Target, the AAA-like domain-containing protein from Calothrix: FNKFFNESVNSIDTYVHSKIESSLNLLQKGKEEVAVGNLFLPHQNDYHSYKLYILFSGSPLALELPEFTHEQVKDLAQRHQLNWNDTEINNLTQLVGGHPFLVRLALFQIANREINLAQFLQTAPTAAGIYSKHLQRQEYILQQQPELGKAMQEIVGNSHPVNLTTEVRFKLYSLGLVKLQNDQVTPRCELYRQYFRTSIKDNHKTI

Starting design, a 74-residue minibinder with three helices: PSLEEIVQRRLEEQRRLVQRSISGDLEELGRRVQGIIREMVIQMMQEGFSHDQVMEAVDVMLEAFQQLLQIYFG

The predicted pose of the binder on its target:
């Protein structure tokens, strides 16, 4: 009876091996296509909110995506053929932190020469920057839920704790807009602080 | 443990492994992910889950691996 068990496991394991090899080969081919501006765009899943959602038997499973470390951002830049020094890496991460979507979109656009690092740093927190669609989408969500928009305004406009319900704090956290540490709620990164500080107060930036 | 709990735990184990391996050897990462999936399969078969349930869990793990590769190694 252990023979049938082992044969079943080995059959599945062979299938898994084949699929893993295919995924690794696809990644290798994708790296060549990224040099021409394609396969590694972080748009296939909604992971710009720090989560990867996977449907399993009709249930949504959420997988947290931790932020990239400084060294991971440096390695990713090198993989995008960007020979950046630590100052250039820090310039990116001071604005967007280790946010997986924000980091990868910046590296992709700069590696494809759609924008250089100086232009990126100057324009990123504005409607003219590469994040404009992302930021406007988040802004629209906040406008449709006035309690979230008001809370976000208070968070980016002040550095002191605000009276927020647990539900509001969690909703902003789930959107990937804020960090929660003890009872402190702060913007997830400087990009969001700078953009939403002006945008929410100025209702003229609606899509 | 429920089917969803088993899969959730293995997905988290896989994600941690992929993230830790960002500066590492892709072939070794592949072997270790195969190991995680093999362990999940053994666990599920021992707990009496059907072949279809096992294969569904396997395919979810493989889909997640492909997406995590794009995120961390792309």
């Amino acid at each position: 009876f252990n023979k049938f068990f082992n044969e079943s496991v080995n059959s599945i394991d062979t299938y898994v091996h084949s699929k893993i090899e295919s995924s690794l080969n696809l990644l290798q081919k994708g790296k060549e296509e990224v040099a021409v501006g394609n396969l590694f765009l972080p748009h296939q899943n909604d992971y710009h909110s720090y989560k990867l959602y996977i449907l399993f038997s009709g249930s949504p499973l959420a997988l947290e995506l931790p932020e990239f470390t400084h060294e991971q951002v440096k390695d990713l830049a090198q993989r995008h053929q960007l020979n950046w020094n630590d100052t250039e890496i820090n310039n990116l991460t001071q604005l967007v932190g280790g946010h997986p979507f924000l980091v990868r979109l910046a590296l992709f656009q700069i590696a494809n020469r759609e924008i250089n690092l100086a232009q990126f740093l100057q324009t990123a927190p504005t409607a003219a920057g590469i994040y404009s669609k992302h930021l406007q989408r988040q802004e629209y969500i906040l406008q449709q839920q006035p309690e979230l928009g008001k809370a976000m305004q208070e968070i980016v406009g002040n550095s002191h704790p605000v009276n927020l319900t647990t539900e509001v704090r969690f909703k902003l956290y789930s959107l990937g807009l804020v960090k929660l540490q003890n009872d402190q709620v702060t913007p997830r990164c400087e990009l969001y602080r700078q953009y939403f500080r002006t945008s929410i107060k100025d209702n003229h930036k609606t899509i | 443990p429920s089917l969803e709990e088993i899969v959730q735990r293995r997905l988290e184990e896989q994600r941690r492994l992929v993230q830790r391996s960002i500066s590492g050897d892709l072939e070794e990462l592949g072997r270790r992910v195969q190991g995680i999936i093999r362990e999940m399969v053994i666990q599920m078969m021992q707990e009496g889950f059907s072949h279809d349930q096992v294969m569904e869990a396997v395919d979810v793990m493989l889909e997640a691996f492909q997406q995590l590769l794009q995120i961390y190694f792309g």

The site comprised a helical stretch of the target (F5 to L27), strands running through L52, F56 and L63, and nearby loops and helices bearing P66, Q72, R79 and R104. Binder helix 1 lay along the strands, helix 2 followed the helical stretch, and helix 3 touched both. All structures, and every gain, loss or lack of change described here, were computed rather than measured.

## Variant 1: I71Q

I71Q, in binder helix 3, left predicted binding unchanged. Isoleucine had contacted target Y47 and L65, with a backbone hydrogen bond to R104. In a shifted pose, glutamine retained L65 and formed a backbone bond with F101 instead. Binder Q70 and G74 also lost their bonds to R104, but binder L11 reached target L63 and binder Y72 reached P100, perhaps compensating.

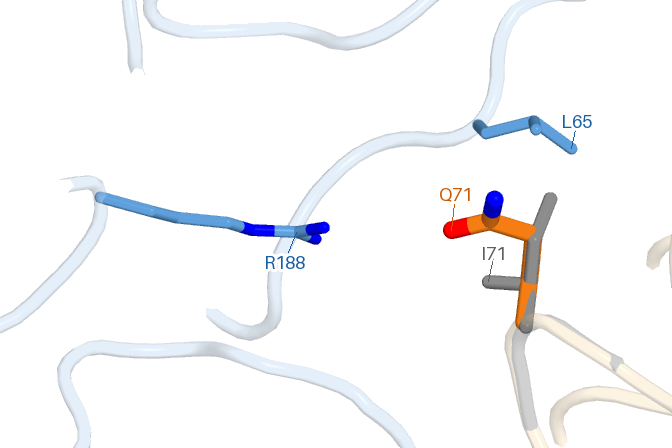
I71Q with target L65 and R188, the old binder overlaid on the new pose (old side chain gray, new orange, target residues blue). Here and below, any dashes link polar atoms that lie close in one sampled model; the text goes by what most predictions agree on, which may be fewer bonds.

## Variant 2: L69R

Predicted affinity was similar with L69R in helix 3. Leucine had rested against target S23, L24 and L27; arginine kept L27 and hydrogen-bonded to S23. The pose moved, and binder Y72 exchanged target F68 for P100. The polar bond may have offset the lost hydrophobic contact.

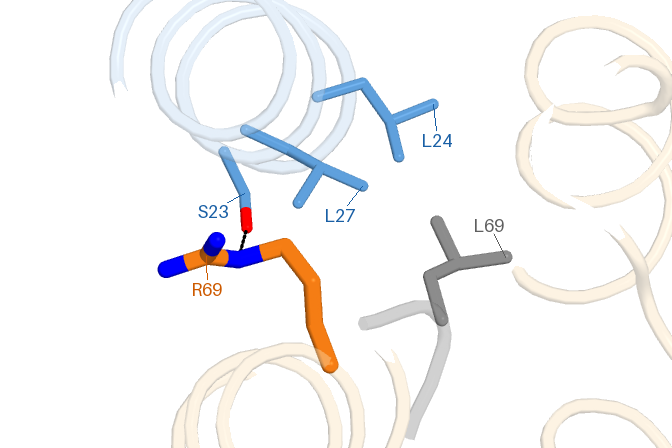
L69R beside target S23, L24 and L27.

## Variant 3: M45V

The helix 2 substitution M45V was predicted to be neutral. Methionine had spanned target F5, S8 and V9, whereas the shorter valine reached only F5. The additional reach therefore appeared dispensable.

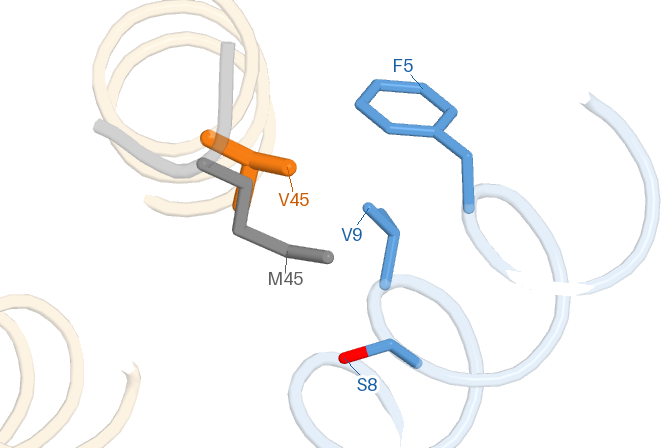
M45V with target F5, S8 and V9.

## Variant 4: G30S

G30S, also in helix 2, gave no predicted gain or loss. Glycine and serine alike only grazed target I20 and L24, so the added hydroxyl seemed to have little to engage.

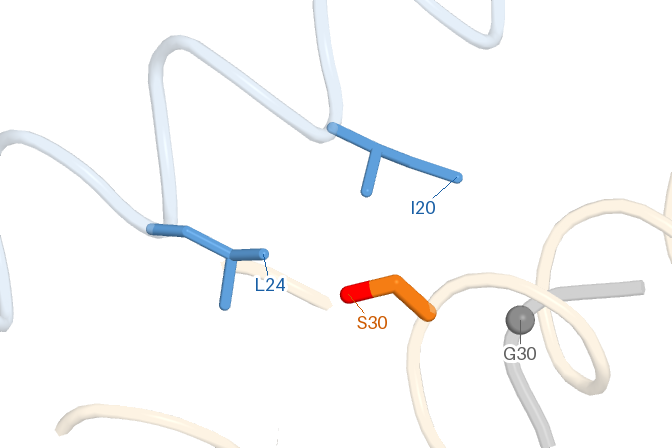
G30S near target I20 and L24.

## Variant 5: Y72P

Y72P, near the end of helix 3, was predicted to weaken binding. Tyrosine had lain against target F68, but proline held no stable contact. The pose shifted, and binder I71 and G74 lost their backbone bonds to R104. Neutral variants had also lost these contacts, so a likelier cause was proline itself, which lacks an amide hydrogen and could have distorted the last turn.

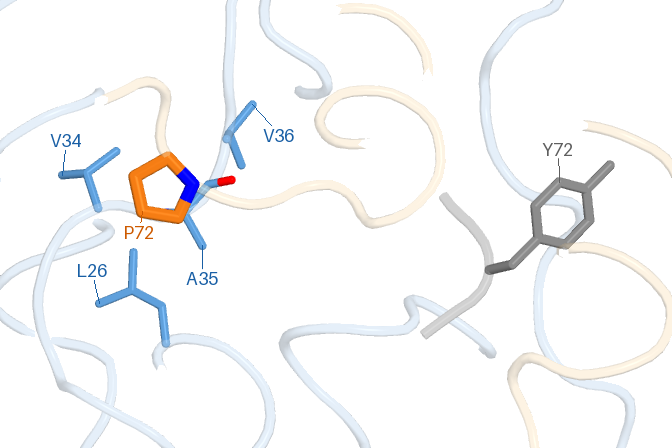
Y72P with target L26, V34, A35 and V36, the old binder overlaid on the new pose.

## Variant 6: R15S

Predicted binding was improved by R15S in helix 1, and this variant became the parent. Serine preserved the contacts with target L63 and P66 but gave up arginine's hydrogen bond to the E64 backbone. Meanwhile, binder L11 reached target L63, and binder Q19 bonded to the E67 backbone. Removing a long side chain may have let the helix settle more favorably against the strand and loop.

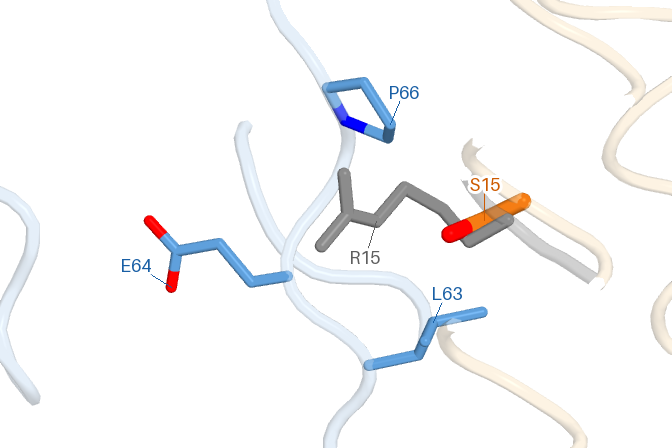
R15S alongside target L63, E64 and P66.

## Variant 7: V7A

V7A, in helix 1 of the R15S parent, caused a large predicted loss. Valine had contacted target F56 and L61; with alanine, the complex could not be modelled reliably. The branched side chain probably anchored the helix on this hydrophobic patch in a way that a methyl group could not.

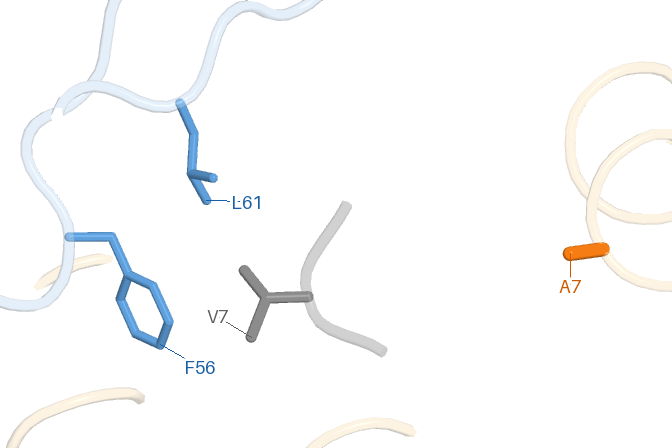
V7A with target F56 and L61, the variant overlaid on the earlier design's pose.

## Variant 8: Q34N

With Q34N in helix 2, predicted affinity held level. Glutamine had hydrogen-bonded to target D13 and H17 and also touched V16 and I20. The shorter asparagine still bonded to D13, reached the H17 backbone and touched I20, retaining much of that arrangement.

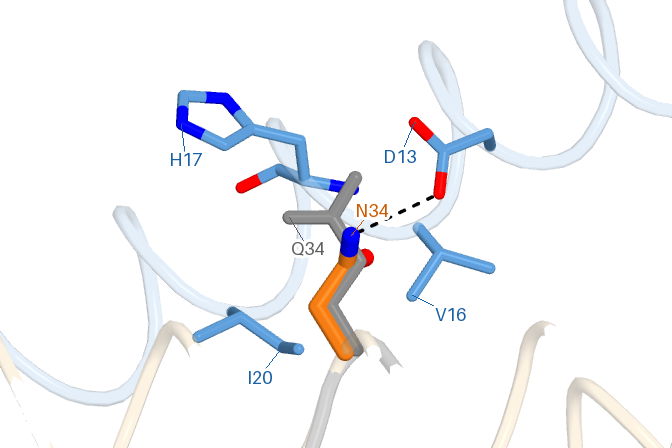
Q34N facing target D13, V16, H17 and I20.

## Variant 9: A64L

Predicted binding was unchanged by A64L in helix 3. Leucine added target L63 to alanine's contact with I54. However, binder L11 moved from target L63 to I54, and binder E4 left F56, suggesting that the extra bulk mainly redistributed the packing.

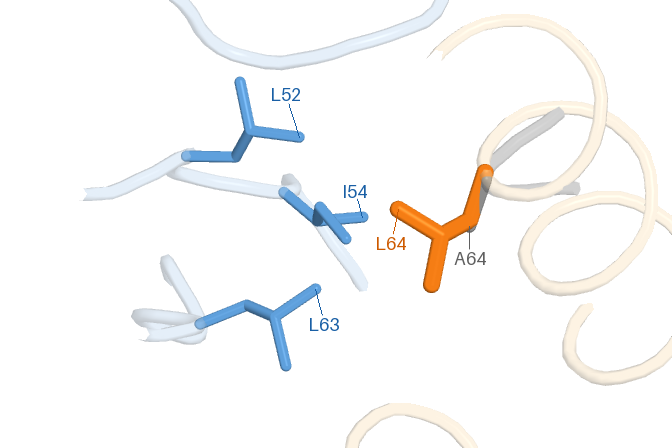
A64L with target L52, I54 and L63.

## Variant 10: I71L

I71L, in helix 3, was likewise neutral in prediction. Leucine kept the contact with target L65 and the backbone bond to R104, and its side chain also met P100, F101 and R104. As with glutamine here, different contacts brought no evident advantage.

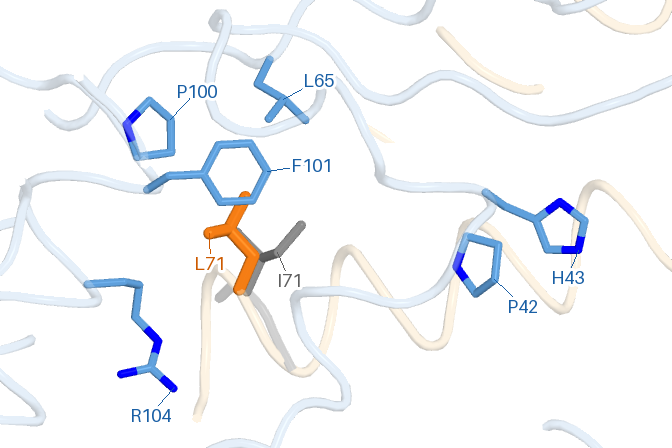
I71L among target P42, H43, L65, P100, F101 and R104.

## Variant 11: F73W

F73W, at the end of helix 3, did not alter predicted affinity. Like phenylalanine, tryptophan touched target L27 and bonded through its backbone to R79. The larger ring was accommodated but found no new partner.

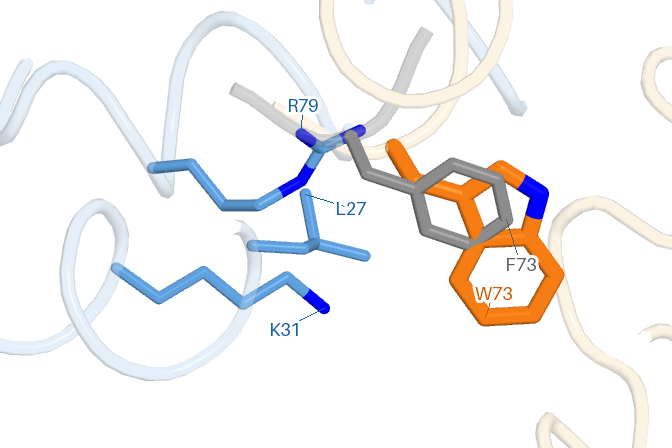
F73W with target L27, K31 and R79.

## Variant 12: L11S

The helix 1 substitution L11S was predicted to leave binding unchanged. Serine still touched target L63, although binder V7 lost target L61 and binder S15 lost L63. A large hydrophobic residue thus seemed unnecessary here, in contrast to the sensitivity one turn earlier.

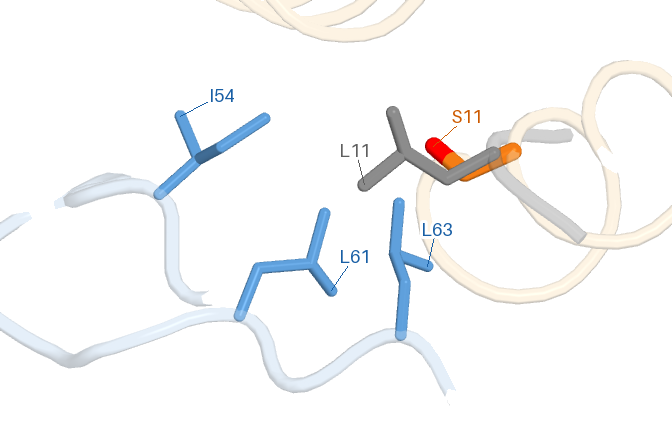
L11S near target I54, L61 and L63.

## Variant 13: Q34S

Q34S, in helix 2, had no appreciable effect on predicted binding. Serine scarcely reached target D13, V16, H17 or I20, and glutamine's hydrogen bonds disappeared. Taken with Q34N, this suggested that those bonds contributed little overall, possibly because water could satisfy the same groups.

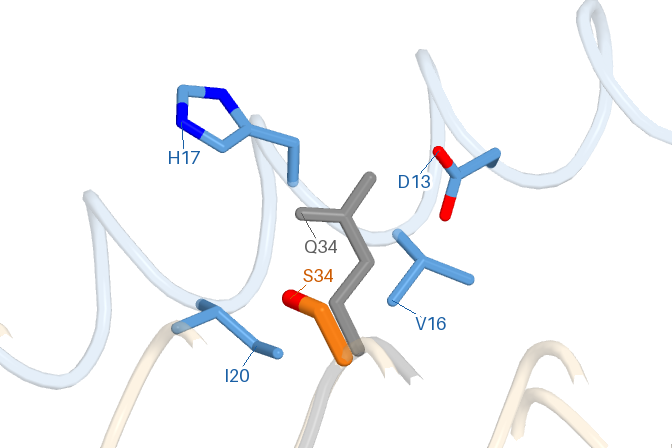
Q34S opposite target D13, V16, H17 and I20.

## Variant 14: F73L

Predicted affinity was higher with F73L in helix 3, which joined R15S in the parent. Leucine touched target L27 and bonded through its backbone to R79, just as phenylalanine had, so the contacts did not explain the gain. A smaller aliphatic side chain may have fitted better than either aromatic one.

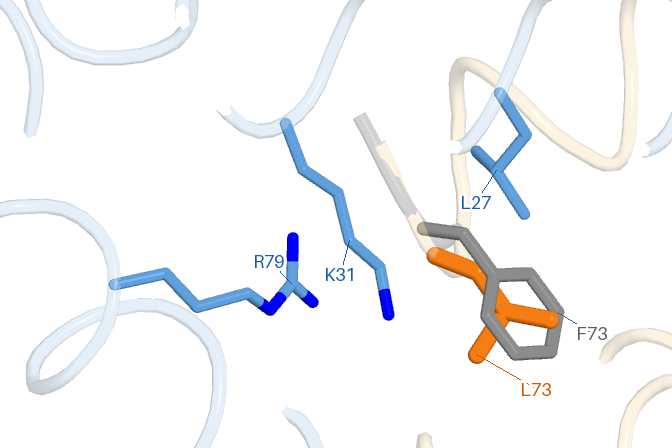
F73L with target L27, K31 and R79.

## Variant 15: G74I

G74I, at the binder's C terminus, was predicted to strengthen binding and was carried forward with R15S and F73L. Glycine had offered backbone bonds to target R79 and R104. Isoleucine retained only the R79 bond but added side-chain contacts with target L27, G30 and F40. Covering this nonpolar surface probably outweighed the lost bond.

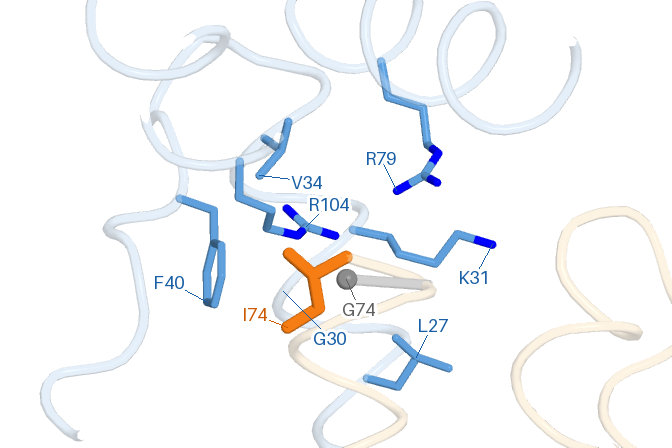
G74I amid target L27, G30, K31, V34, F40, R79 and R104.

## Variant 16: R38L

Against this parent, R38L in helix 2 left predicted affinity about the same. Arginine's salt bridge to target D13 gave way to leucine contacts with V9 and D13, and binder Q34 loosened its hold on D13. Either the ion pair contributed little or the new packing replaced it.

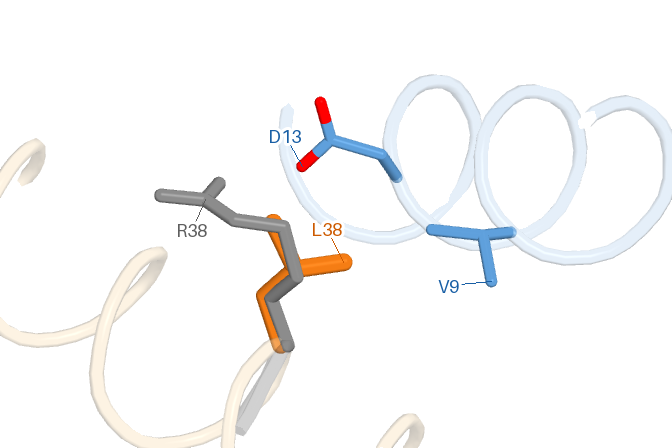
R38L beside target V9 and D13.

## Variant 17: L68H

Predicted binding was sharply reduced by L68H in helix 3. Leucine had lain against target L63, whereas histidine touched L65 instead. Binder I74 also lost its contact with target G30 and its bond to R79. The polar ring was probably ill suited to this hydrophobic surface and may have unsettled the C terminus.

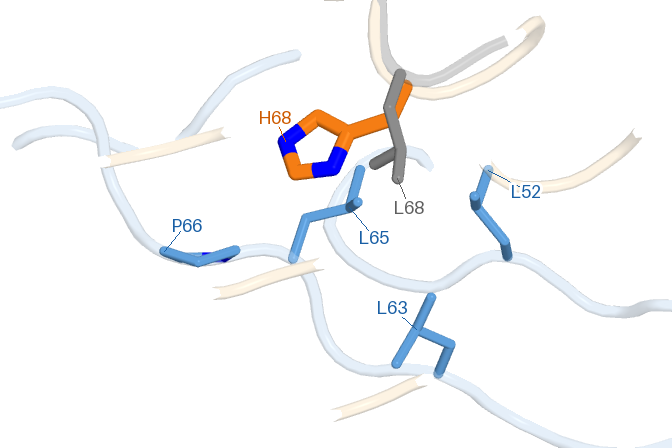
L68H with target L52, L63, L65 and P66.

## Variant 18: D59N

D59N, in helix 3, produced no predicted change in binding. Both aspartate and asparagine hydrogen-bonded to target Y15, indicating that a neutral amide could serve as well as the charged group.

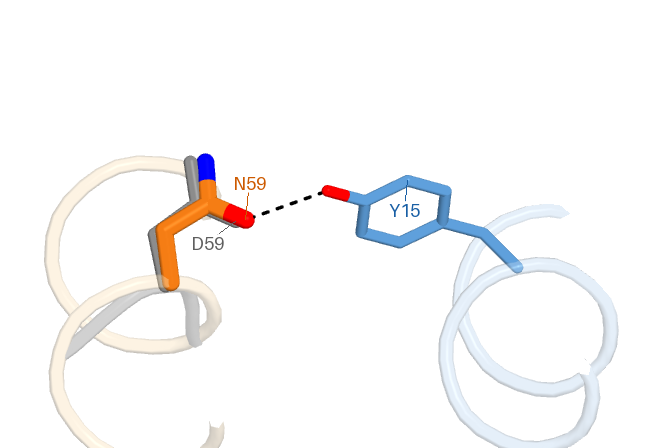
D59N next to target Y15.

## Final design

The best design combined R15S, F73L and G74I: PSLEEIVQRRLEEQSRLVQRSISGDLEELGRRVQGIIREMVIQMMQEGFSHDQVMEAVDVMLEAFQQLLQIYLI

Its interface was modelled with confidence, and its predicted binding was much stronger than that of the starting design.

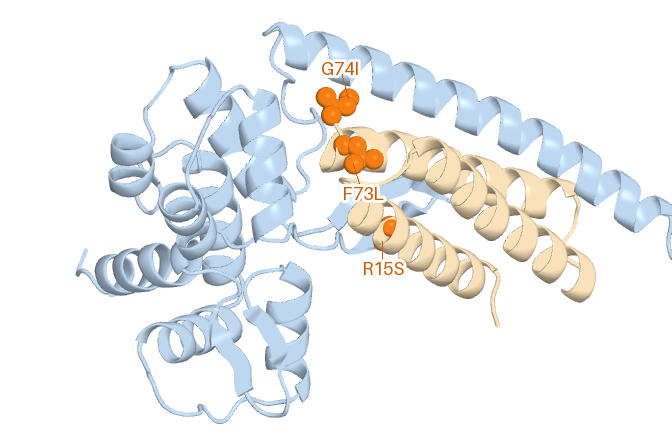
The final complex, with the target pale blue, the binder pale orange and the side chains differing from the start shown as orange spheres.

The predictions favored hydrophobic anchors on the target's strands. Binder V7, against target F56 and L61, and binder L68, against target L63, were the most sensitive positions tested. Both appeared to need a branched aliphatic side chain, although only one replacement was tried at each. Predicted gains came from a small serine at binder position 15, beside target L63 and P66, and from aliphatic residues at the C terminus: leucine at 73 against target L27, and isoleucine at 74 against L27, G30 and F40.

Binder positions 11, 30, 45, 64, 69 and 71 tolerated the substitutions tried, and the polar residues at 34, 38 and 59 could each be replaced without predicted cost. Binder I37, V41, L62 and F65 contacted the target's helical stretch but were not tested. The predictions argued against shrinking position 7 to alanine, introducing histidine at 68, or placing proline at 72 in the last helical turn.